An exposed tyrosine gives this binding site its character: it is the only aromatic residue among the target residues that the antibody contacts. Acidic, basic and greasy residues surround it, so a binder here has to satisfy both charge and hydrophobic surface. The target is a cupin domain-containing protein from Clostridia, and the binder is an antibody Fv made of a heavy-chain and a light-chain variable domain.

Target sequence: MIRRKDELTKVVGPIEGGKGNITRELLIEGDELKNQAKVFAKLSVPVGGSVGLHEHNKDYEVYYILSGKGEVLDGDKIVQVNEGDVVYAINTKHYIENIGDEELVFLAVIINL

Starting binder, heavy chain then light chain: VH: EVQLVESGGGLVQPGGSLRLSCAASGYDIDDGKTNWVRQAPGKGLEWMGWIHASIDFTIYADSVKGRFTFSLDTSKSTAYLQMNSLRAEDTAVYYCARTNTGLGLAYWGQGTLVTVSS VL: DIQMTQSPSSLSASVGDRVTITCKASQNIDDDLAWYQQKPGKAPKALIYSASKLESGVPYRFSGSGSGTDFTLTISSLQPEDFATYYCQQNYDYPWTFGQGTKVEIK

Here is the predicted structure of the unmutated complex.
């Protein structure tokens, strides 16, 4: 099965109490996730936007940065992330903010444990 | 329009304490980072750190860590800098500042002078 | 900590001159560099972010260039209001650090 970019389900709104309306393009969804993942999506964060501070329980999250410049909470550190960088969050609070002047775009995957 | 206004500077003895205020308008002070920067008389700029209330996180420069505390009162749109155990080398103009894009400090208050002297 | 070294520490110039100020980082900072102008008794004013991007309301005679470790602020035709001290600042890694400043004086 091939899903074309114009056929992706889009969900627009704040995520985890963050700032701005985040566009989530669901790459696979519903039964396609096979109860192995909760999220497999491309996220677009507007300038000044963020995914709010949250913690994962019984899962972990991976971001793969596709474009833009972000800043993340990684344990007890604040770290900048750029195109090609990977964020891995398990058993910790995490957060990502767009600190650039263009859209921050990343793949987000939440895997069940 | 974004505006930042510092207050609370003055003369204080070594070992003393002082609290500075940074009144913010034109934006939500919960949103993003409120930075503190100081400048000793005739010297350059020194970044002291920032507070980001929405993620409950604060970074301090080593020169002030343990002696200075950043806080916010969001109901008053005001950031605070609590300075304890003050030393002569803390004599400076203190600025609050905020990033816009690219982490540059796009918005600055006018500064408030703190003088630590016997 | 990333050290920022400006050159020169001061310069004298006339109105209409082209002025160039350099800033060198002790390690790669990509383009995570800002420039500020400060006049005596005033707060710093942001000029440039991301090494080369002009802040809103800043005259086009100001320009920034460079990446990695070597950066330049250029004023193409110096005006009377440009006599000030200029600071570079890296925001690549914490702690954020400033250069020592470059004072531009009237000749």
């Amino acid at each position: 099965m091939i899903r074309r970019k114009d056929e992706l389900t889009k969900v627009v709104g704040p995520i985890e109490g963050g700032k701005g309306n985040i566009t989530r393009e669901l790459l696979i969804e519903g039964d396609e996730l096979k109860n192995q993942a909760k999220v497999f999506a491309k996220l677009s964060v507007p300038v000044g936007g963020s995914v709010g501070l949250h913690e994962h329980n019984k899962d972990y999250e991976v971001y793969y940065i596709l474009s833009g410049k972000g800043e993340v909470l990684d344990g007890d550190k604040i770290v900048q992330v750029n195109e090609g960088d990977v964020v891995y969050a398990i058993n910790t609070k995490h957060y990502i903010e767009n600190i650039g002047d263009e859209e921050l775009v990343f793949l987000a995957v939440i895997i069940n444990l | 329009e974004v505006q930042l206004v510092e207050s609370g500077g003055g003369l204080v003895q070594p070992g003393g304490s002082l609290r500075l205020s940074c009144a913010a308008s034109g934006y939500d002070i919960d949103d993003g980072k409120t930075n503190w920067v100081r400048q000793a008389p005739g010297k350059g700029l020194e970044w002291m750190g920032w507070i980001h209330a929405s993620i409950d996180f604060t970074i301090y420069a080593d020169s002030v860590k343990g002696r200075f505390t950043f806080s916010l009162d969001t109901s008053k749109s005001t950031a605070y800098l609590q300075m304890n155990s003050l030393r002569a080398e803390d004599t400076a103009v203190y600025y609050c500042a905020r990033t816009n894009t690219g982490l540059g400090l796009a918005y600055w208050g006018q500064g408030t002078l703190v003088t630590v002297s016997s | 900590d990333i050290q920022m070294t400006q050159s020169p520490s001061s310069l004298s110039a006339s109105v209409g001159d082209r002025v160039t100020i350099t800033c060198k980082a002790s390690q790669n900072i990509d383009d995570d560099l800002a420039w500020y102008q400060q006049k005596p008794g005033k707060a710093p004013k942001a000029l440039i972010y991301s090494a080369s991007k002009l802040e809103s309301g800043v005259p086009y005679r100001f320009s920034g260039s460079g990446s990695g470790t070597d950066f330049t602020l250029t004023i193409s035709s110096l005006q009377p209001e440009d006599f000030a001290t200029y600071y570079c600042q890296q925001n690549y890694d914490y702690p954020w650090t400033f250069g020592q400043g470059t004072k531009v004086e009237i000749k």

Residues are numbered sequentially along each chain as shown, not by an antibody numbering scheme. Nothing here is measured: the structures are modelled, and each effect comes from comparing how a structure prediction model scores the interfaces.

The tyrosine is target Tyr95. In the starting model, heavy-chain Ile55 rests against it and heavy-chain His52 hydrogen-bonds to it and to target Glu97. Heavy-chain Phe57 covers target Leu73, Asp76, Lys77 and Ile78, while heavy-chain Trp50 also meets Ile78. Heavy-chain Lys33 pairs with target Glu71, and heavy-chain Asp28 with target Lys19. On the light chain, Asp32 forms a salt bridge with target Lys69, Lys53 forms one with target Asp101, and Tyr49 hydrogen-bonds to Asp101. Each trial below is compared with the running best, which at first is this starting design.

Trial 1: light-chain position 92

With glutamine in place of light-chain Tyr92, binding is predicted to hold steady. This CDR-L3 residue sits beside target Gln80, and both the old and the new side chain make only slight contact with it. The tyrosine ring probably contributes little here, so a smaller polar group costs little. The running best stays as it is.

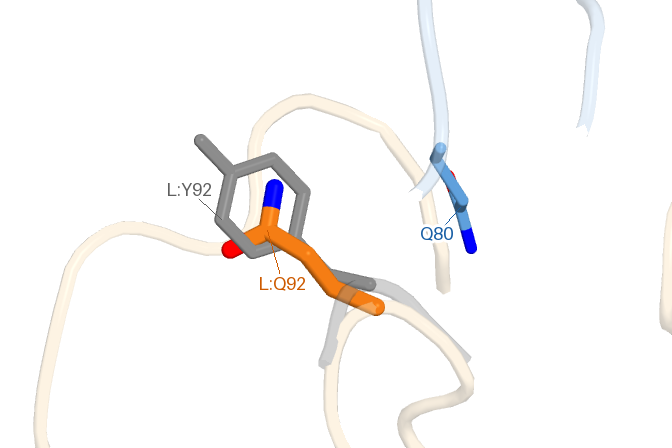
Glutamine in place of light-chain Tyr92, near target Gln80; the old side chain is gray, the new one orange and the target blue. Each close-up shows one of several predicted models, with close polar atoms joined by dashes; a bond that most other predictions lack is treated as absent in the text.

Trial 2: heavy-chain positions 50 and 55

The variant with phenylalanine in place of heavy-chain Trp50 and serine in place of heavy-chain Ile55 will, by prediction, lose a great deal of affinity for the target. Both residues belong to CDR-H2. Before the change, Trp50 lies against target Ile78 and Ile55 against target Tyr95; afterwards, neither new side chain can be placed reliably. Serine is small and polar, a likely poor substitute for isoleucine beside an aromatic ring, but the pair does not show which mutation does the harm. It is not carried forward.

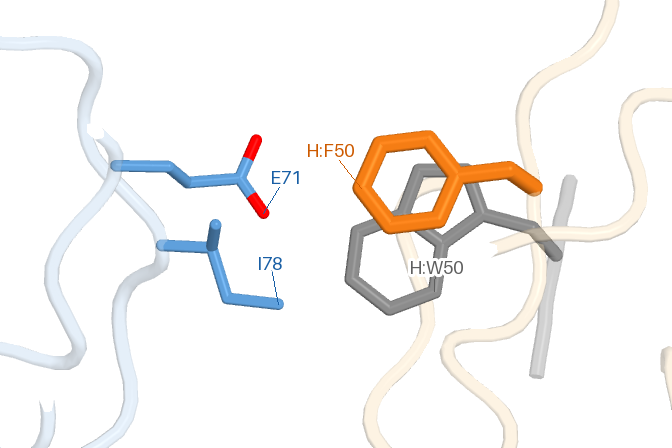
Phenylalanine in place of heavy-chain Trp50, near target Glu71 and Ile78.

Trial 3: heavy-chain positions 32 and 55

Here is the call for arginine in place of heavy-chain Gly32 together with arginine in place of heavy-chain Ile55: predicted binding is sharply down. Gly32, in CDR-H1, only grazes target Glu97, while Ile55 covers Tyr95. Neither arginine settles into a dependable position in the model. Two long, charged side chains probably fit badly where a glycine and a greasy residue were, though their separate effects remain unknown. The running best is unchanged.

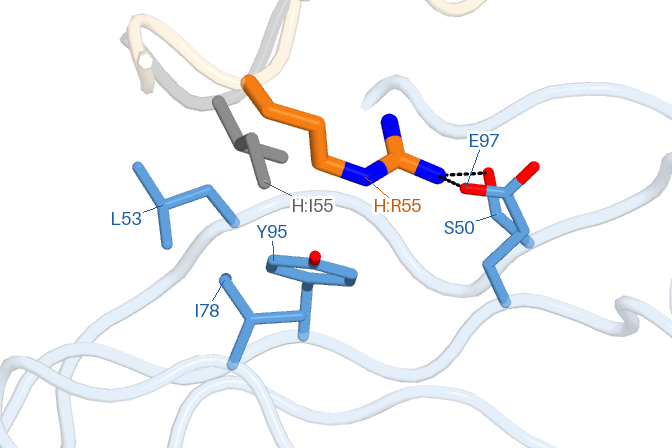
Arginine in place of heavy-chain Ile55, near target Ser50, Leu53, Ile78, Tyr95 and Glu97.

Trial 4: heavy-chain positions 33 and 57

What arginine in place of heavy-chain Lys33 and isoleucine in place of heavy-chain Phe57 do to binding, in the computed comparison, is weaken it severely. Lys33 forms the salt bridge with target Glu71, and Phe57 spreads over Leu73, Asp76, Lys77 and Ile78. The model places neither replacement with confidence. Arginine keeps the positive charge, whereas isoleucine gives up the aromatic ring, so the loss of the ring may matter more; the paired mutations cannot confirm it. The running best stays.

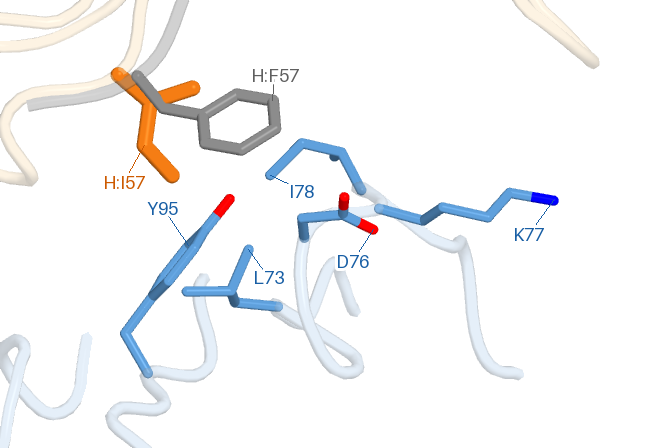
Isoleucine in place of heavy-chain Phe57, near target Leu73, Asp76, Lys77, Ile78 and Tyr95.

Trial 5: heavy-chain position 55 and light-chain position 94

Logged: threonine in place of heavy-chain Ile55, with phenylalanine in place of light-chain Tyr94. Predicted affinity for the target: worsened. Thr55 still touches Tyr95, and Phe94 still covers Ile78, but the hydrogen bond from position 94 to Glu71 disappears, as expected when tyrosine loses its hydroxyl. Light-chain Tyr49 also loses its hydrogen bond to Asp101. Trp50 gains contact with Glu71, and the light-chain Tyr92 backbone gains a hydrogen bond to Gln80, without rescuing the result. The two mutations cannot be judged apart, and neither is kept.

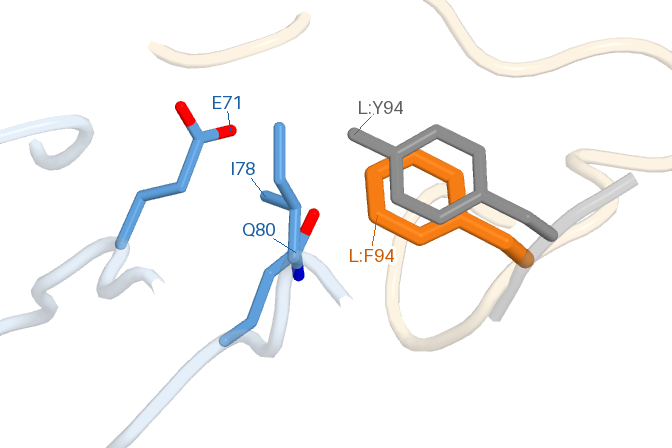
Phenylalanine in place of light-chain Tyr94, near target Glu71, Ile78 and Gln80.

Trial 6: heavy-chain position 55

Phenylalanine in place of heavy-chain Ile55 in the binder is expected to lower affinity for the target by a wide margin. This mutation stands alone, so the effect belongs to it. The ring contacts Tyr95 as isoleucine does and reaches Glu97 as well, while light-chain Tyr49 loses its hydrogen bond to Asp101. More contact at position 55 thus comes with a much poorer prediction, and the contacts do not adequately explain why. The running best keeps isoleucine.

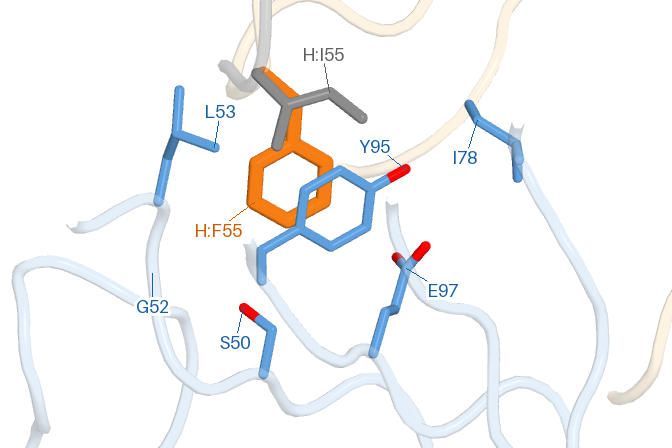
Phenylalanine in place of heavy-chain Ile55, near target Ser50, Gly52, Leu53, Ile78, Tyr95 and Glu97.

Trial 7: light-chain positions 31 and 94

With tyrosine in place of light-chain Asp31 and proline in place of light-chain Tyr94, binding is predicted to weaken. Asp31, in CDR-L1, has only a loose contact with target Lys69, and Tyr31 has no lasting one. At position 94, the hydrogen bond to Glu71 and the cover over Ile78 both vanish. Proline has neither a ring-borne hydroxyl nor an aromatic face, which probably accounts for those lost contacts, although the overall drop belongs to the pair. Light-chain Tyr49 again loses Asp101. The running best remains.

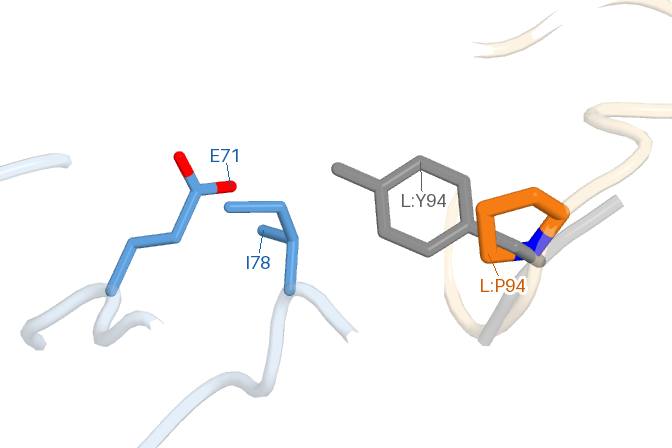
Proline in place of light-chain Tyr94, near target Glu71 and Ile78.

Trial 8: heavy-chain position 55

The variant with valine in place of heavy-chain Ile55 will, by prediction, lose affinity for the target. It is a single mutation, and a conservative one: valine is also greasy and still meets Tyr95. It is shorter by one carbon, however, so it probably covers the tyrosine less fully. The drop is plain but smaller in class than the one predicted for phenylalanine. Isoleucine stays in the running best.

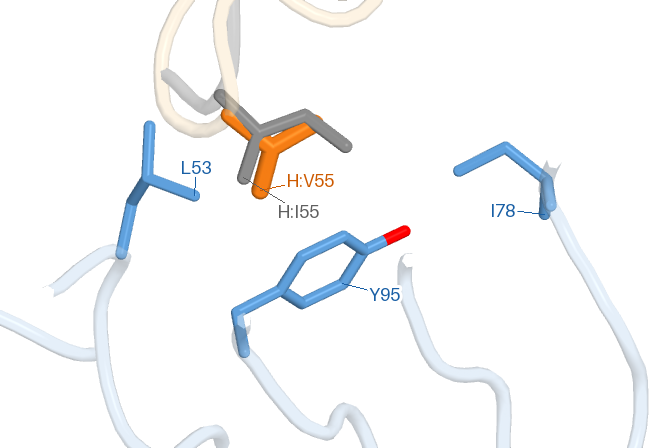
Valine in place of heavy-chain Ile55, near target Leu53, Ile78 and Tyr95.

Trial 9: light-chain position 32

Here is the call for threonine in place of light-chain Asp32: predicted binding is flat. Asp32 forms a salt bridge with target Lys69; Thr32 has no charge and makes only light contact with Lys69 and Gln80. Losing the salt bridge without a predicted penalty suggests that it adds little net benefit. The mutation is not adopted.

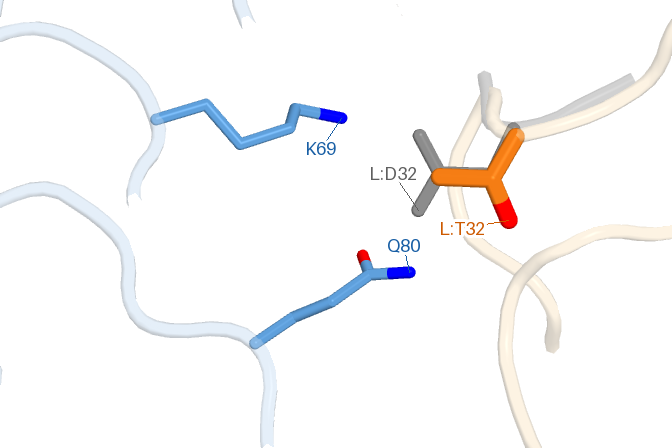
Threonine in place of light-chain Asp32, near target Lys69 and Gln80.

Trial 10: light-chain position 32

What asparagine in place of light-chain Asp32 does to binding is, by prediction, strengthen it. The charge goes, as it does with threonine, but Asn32 hydrogen-bonds to both Lys69 and Gln80. A neutral amide able to serve two polar neighbors is a plausible reason for the gain. This single mutation is carried forward, and the running best now has Asn32.

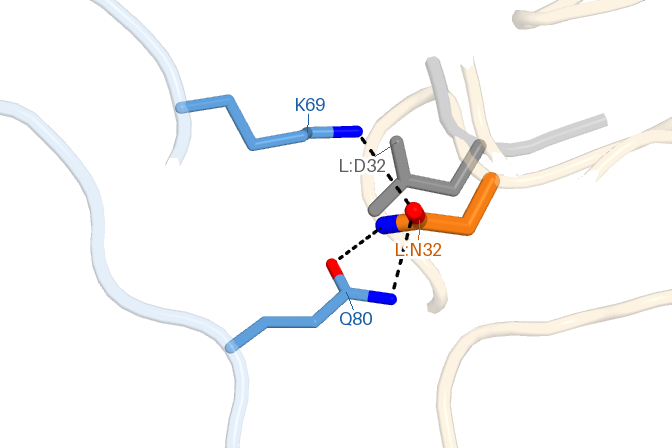
Asparagine in place of light-chain Asp32, near target Lys69 and Gln80.

Trial 11: light-chain positions 53 and 92

Logged: arginine in place of light-chain Lys53, with asparagine in place of light-chain Tyr92. Predicted affinity for the target: maintained. Arg53, in CDR-L2, preserves the salt bridge with target Asp101, as its matching positive charge would suggest. Asn92 touches Gln80 as faintly as tyrosine does. The running best retains Lys53 and Tyr92.

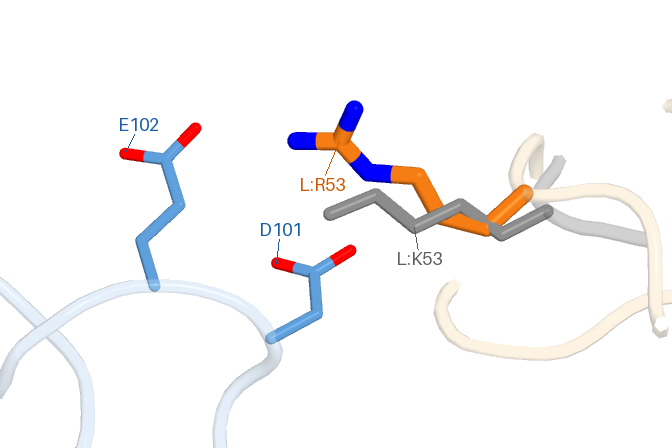
Arginine in place of light-chain Lys53, near target Asp101 and Glu102.

Trial 12: heavy-chain positions 55 and 103

Tyrosine in place of heavy-chain Ile55 and isoleucine in place of heavy-chain Leu103 in the binder are expected to leave affinity for the target intact. Tyr55 leaves Tyr95 for target Leu53, while Phe57 now reaches Tyr95 but gives up Asp76. Ile103, in CDR-H3, stays against target Ile99, as a similarly sized greasy residue might. Light-chain Tyr49 gains contact with Asp101 and Tyr94 with Glu71; heavy-chain Asp31 loses Lys19, and the Gly102 backbone loses its hydrogen bond to the Ile99 backbone. Gains and losses may offset each other. The pair is not carried forward.

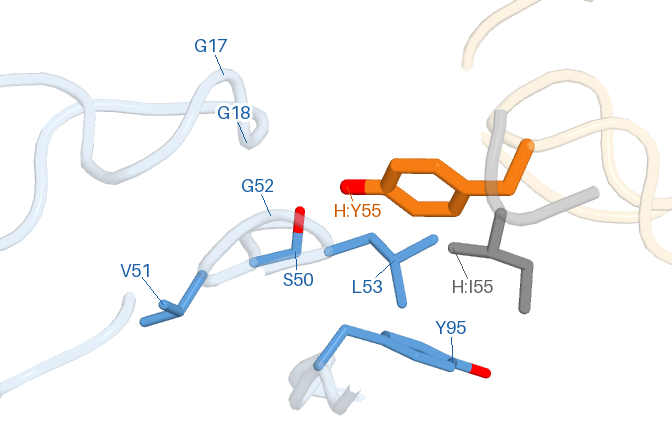
Tyrosine in place of heavy-chain Ile55, near target Gly17, Gly18, Ser50, Val51, Gly52, Leu53 and Tyr95.

Trial 13: heavy-chain position 57 and light-chain position 31

With valine in place of heavy-chain Phe57 and threonine in place of light-chain Asp31, binding is predicted to weaken greatly. In the running best, Phe57 covers Leu73, Asp76 and Ile78; the smaller Val57 keeps only Ile78. Asp31 now forms a salt bridge with Lys69, which uncharged threonine reduces to a faint touch. Light-chain Tyr49 also loses Asp101. Either mutation could be responsible, and the running best does not change.

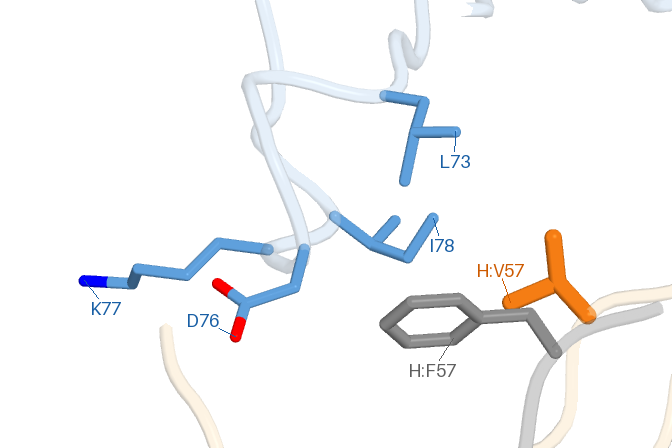
Valine in place of heavy-chain Phe57, near target Leu73, Asp76, Lys77 and Ile78.

Trial 14: light-chain positions 49 and 92

The variant with glutamic acid in place of light-chain Tyr49 and tryptophan in place of light-chain Tyr92 will, by prediction, gain affinity for the target. Glu49, a framework residue, has no lasting contact where tyrosine had hydrogen-bonded to Asp101. Trp92 lies firmly against Gln80, probably because its aromatic surface is larger. Heavy-chain Thr101 gains target Val47 and Gly48, while hydrogen bonds from His52 to Glu97, Gly102 to Ile99 and Asn32 to Lys69 are lost. The gain cannot be assigned to one mutation. Both are carried forward.

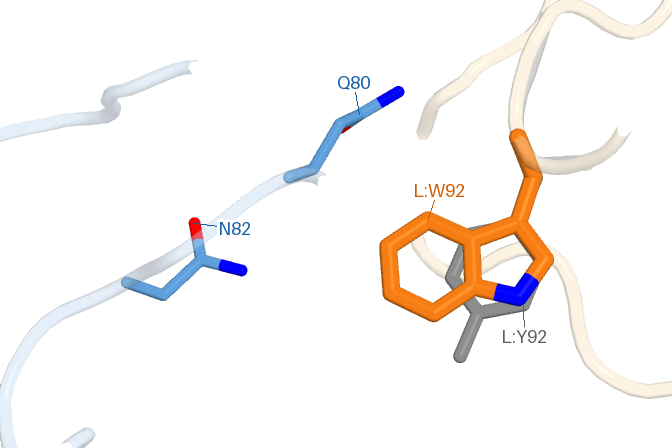
Tryptophan in place of light-chain Tyr92, near target Gln80 and Asn82.

Trial 15: heavy-chain positions 31 and 52

Here is the call for leucine in place of heavy-chain Asp31 and tyrosine in place of heavy-chain His52: predicted binding is up. Asp31 has a salt bridge with Lys19; Leu31 gives that up but still lies against the lysine, and its backbone hydrogen-bonds to it. His52 hydrogen-bonds to Tyr95, whereas Tyr52 turns to Glu97, with both a hydrogen bond and close contact. Tyrosine's ring and hydroxyl plausibly allow both, but credit belongs to the pair. Both mutations join the running best.

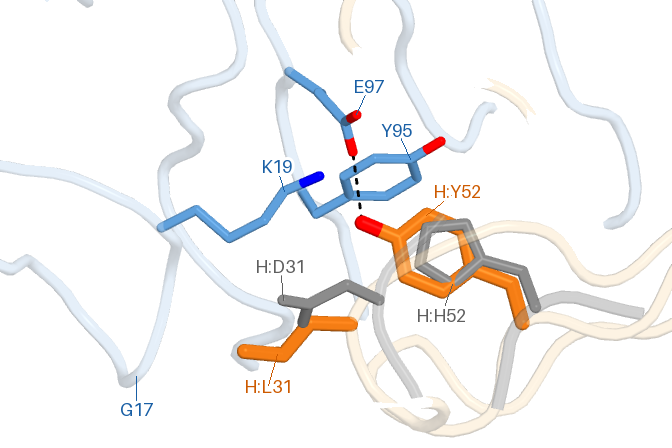
Tyrosine in place of heavy-chain His52 and leucine in place of heavy-chain Asp31, near target Gly17, Lys19, Tyr95 and Glu97.

The overall best is the design from Trial 15. It carries heavy-chain Leu31 and Tyr52 and light-chain Asn32, Glu49 and Trp92, and its predicted gain over the starting design is large.

Final binder, heavy chain then light chain: VH: EVQLVESGGGLVQPGGSLRLSCAASGYDIDLGKTNWVRQAPGKGLEWMGWIYASIDFTIYADSVKGRFTFSLDTSKSTAYLQMNSLRAEDTAVYYCARTNTGLGLAYWGQGTLVTVSS VL: DIQMTQSPSSLSASVGDRVTITCKASQNIDDNLAWYQQKPGKAPKALIESASKLESGVPYRFSGSGSGTDFTLTISSLQPEDFATYYCQQNWDYPWTFGQGTKVEIK

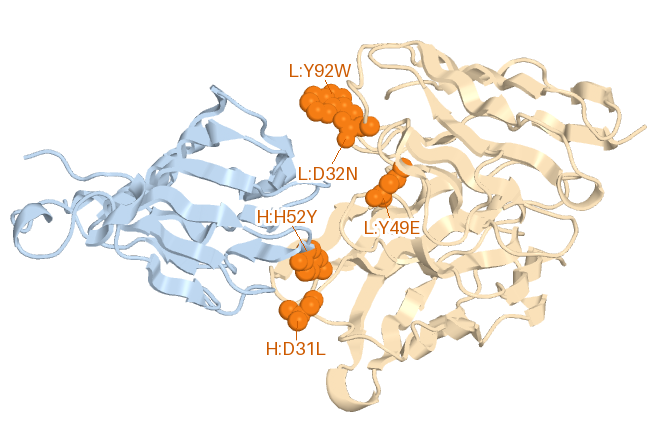
The whole final complex, with the target pale blue, the binder pale orange and the side chains that differ from the start as orange spheres.

What this target wants from a binder

The predictions favor a greasy heavy-chain center. At position 55, isoleucine beside Tyr95 is the safest choice: valine and phenylalanine each lower predicted binding alone, threonine, serine and arginine appear only in weakened pairs, and tyrosine holds steady in a pair. At position 57, a broad aromatic side chain over Leu73, Asp76 and Ile78 looks valuable, since both smaller replacements fall far, though always with a second mutation. Trp50 against Ile78 and Lys33 opposite Glu71 are best kept, with the same doubt.

At the edges, polar and aromatic groups share the work. Light-chain position 32 favors asparagine, the clearest single gain, over a charged or a merely small polar residue. Asp31 beside it is worth keeping for Lys69, and light-chain position 53 needs a positive charge for Asp101. Position 92 tolerates small polar residues, while tryptophan appears in an improved pair. Tyr94 is best left over Ile78. Heavy-chain Tyr52 near Glu97 and Leu31 near Lys19 are favored together, not proven separately.

The main things to avoid are trimming or charging the greasy center, and assuming that every added contact or salt bridge helps: phenylalanine at heavy-chain position 55 touches more and is predicted to bind far less well.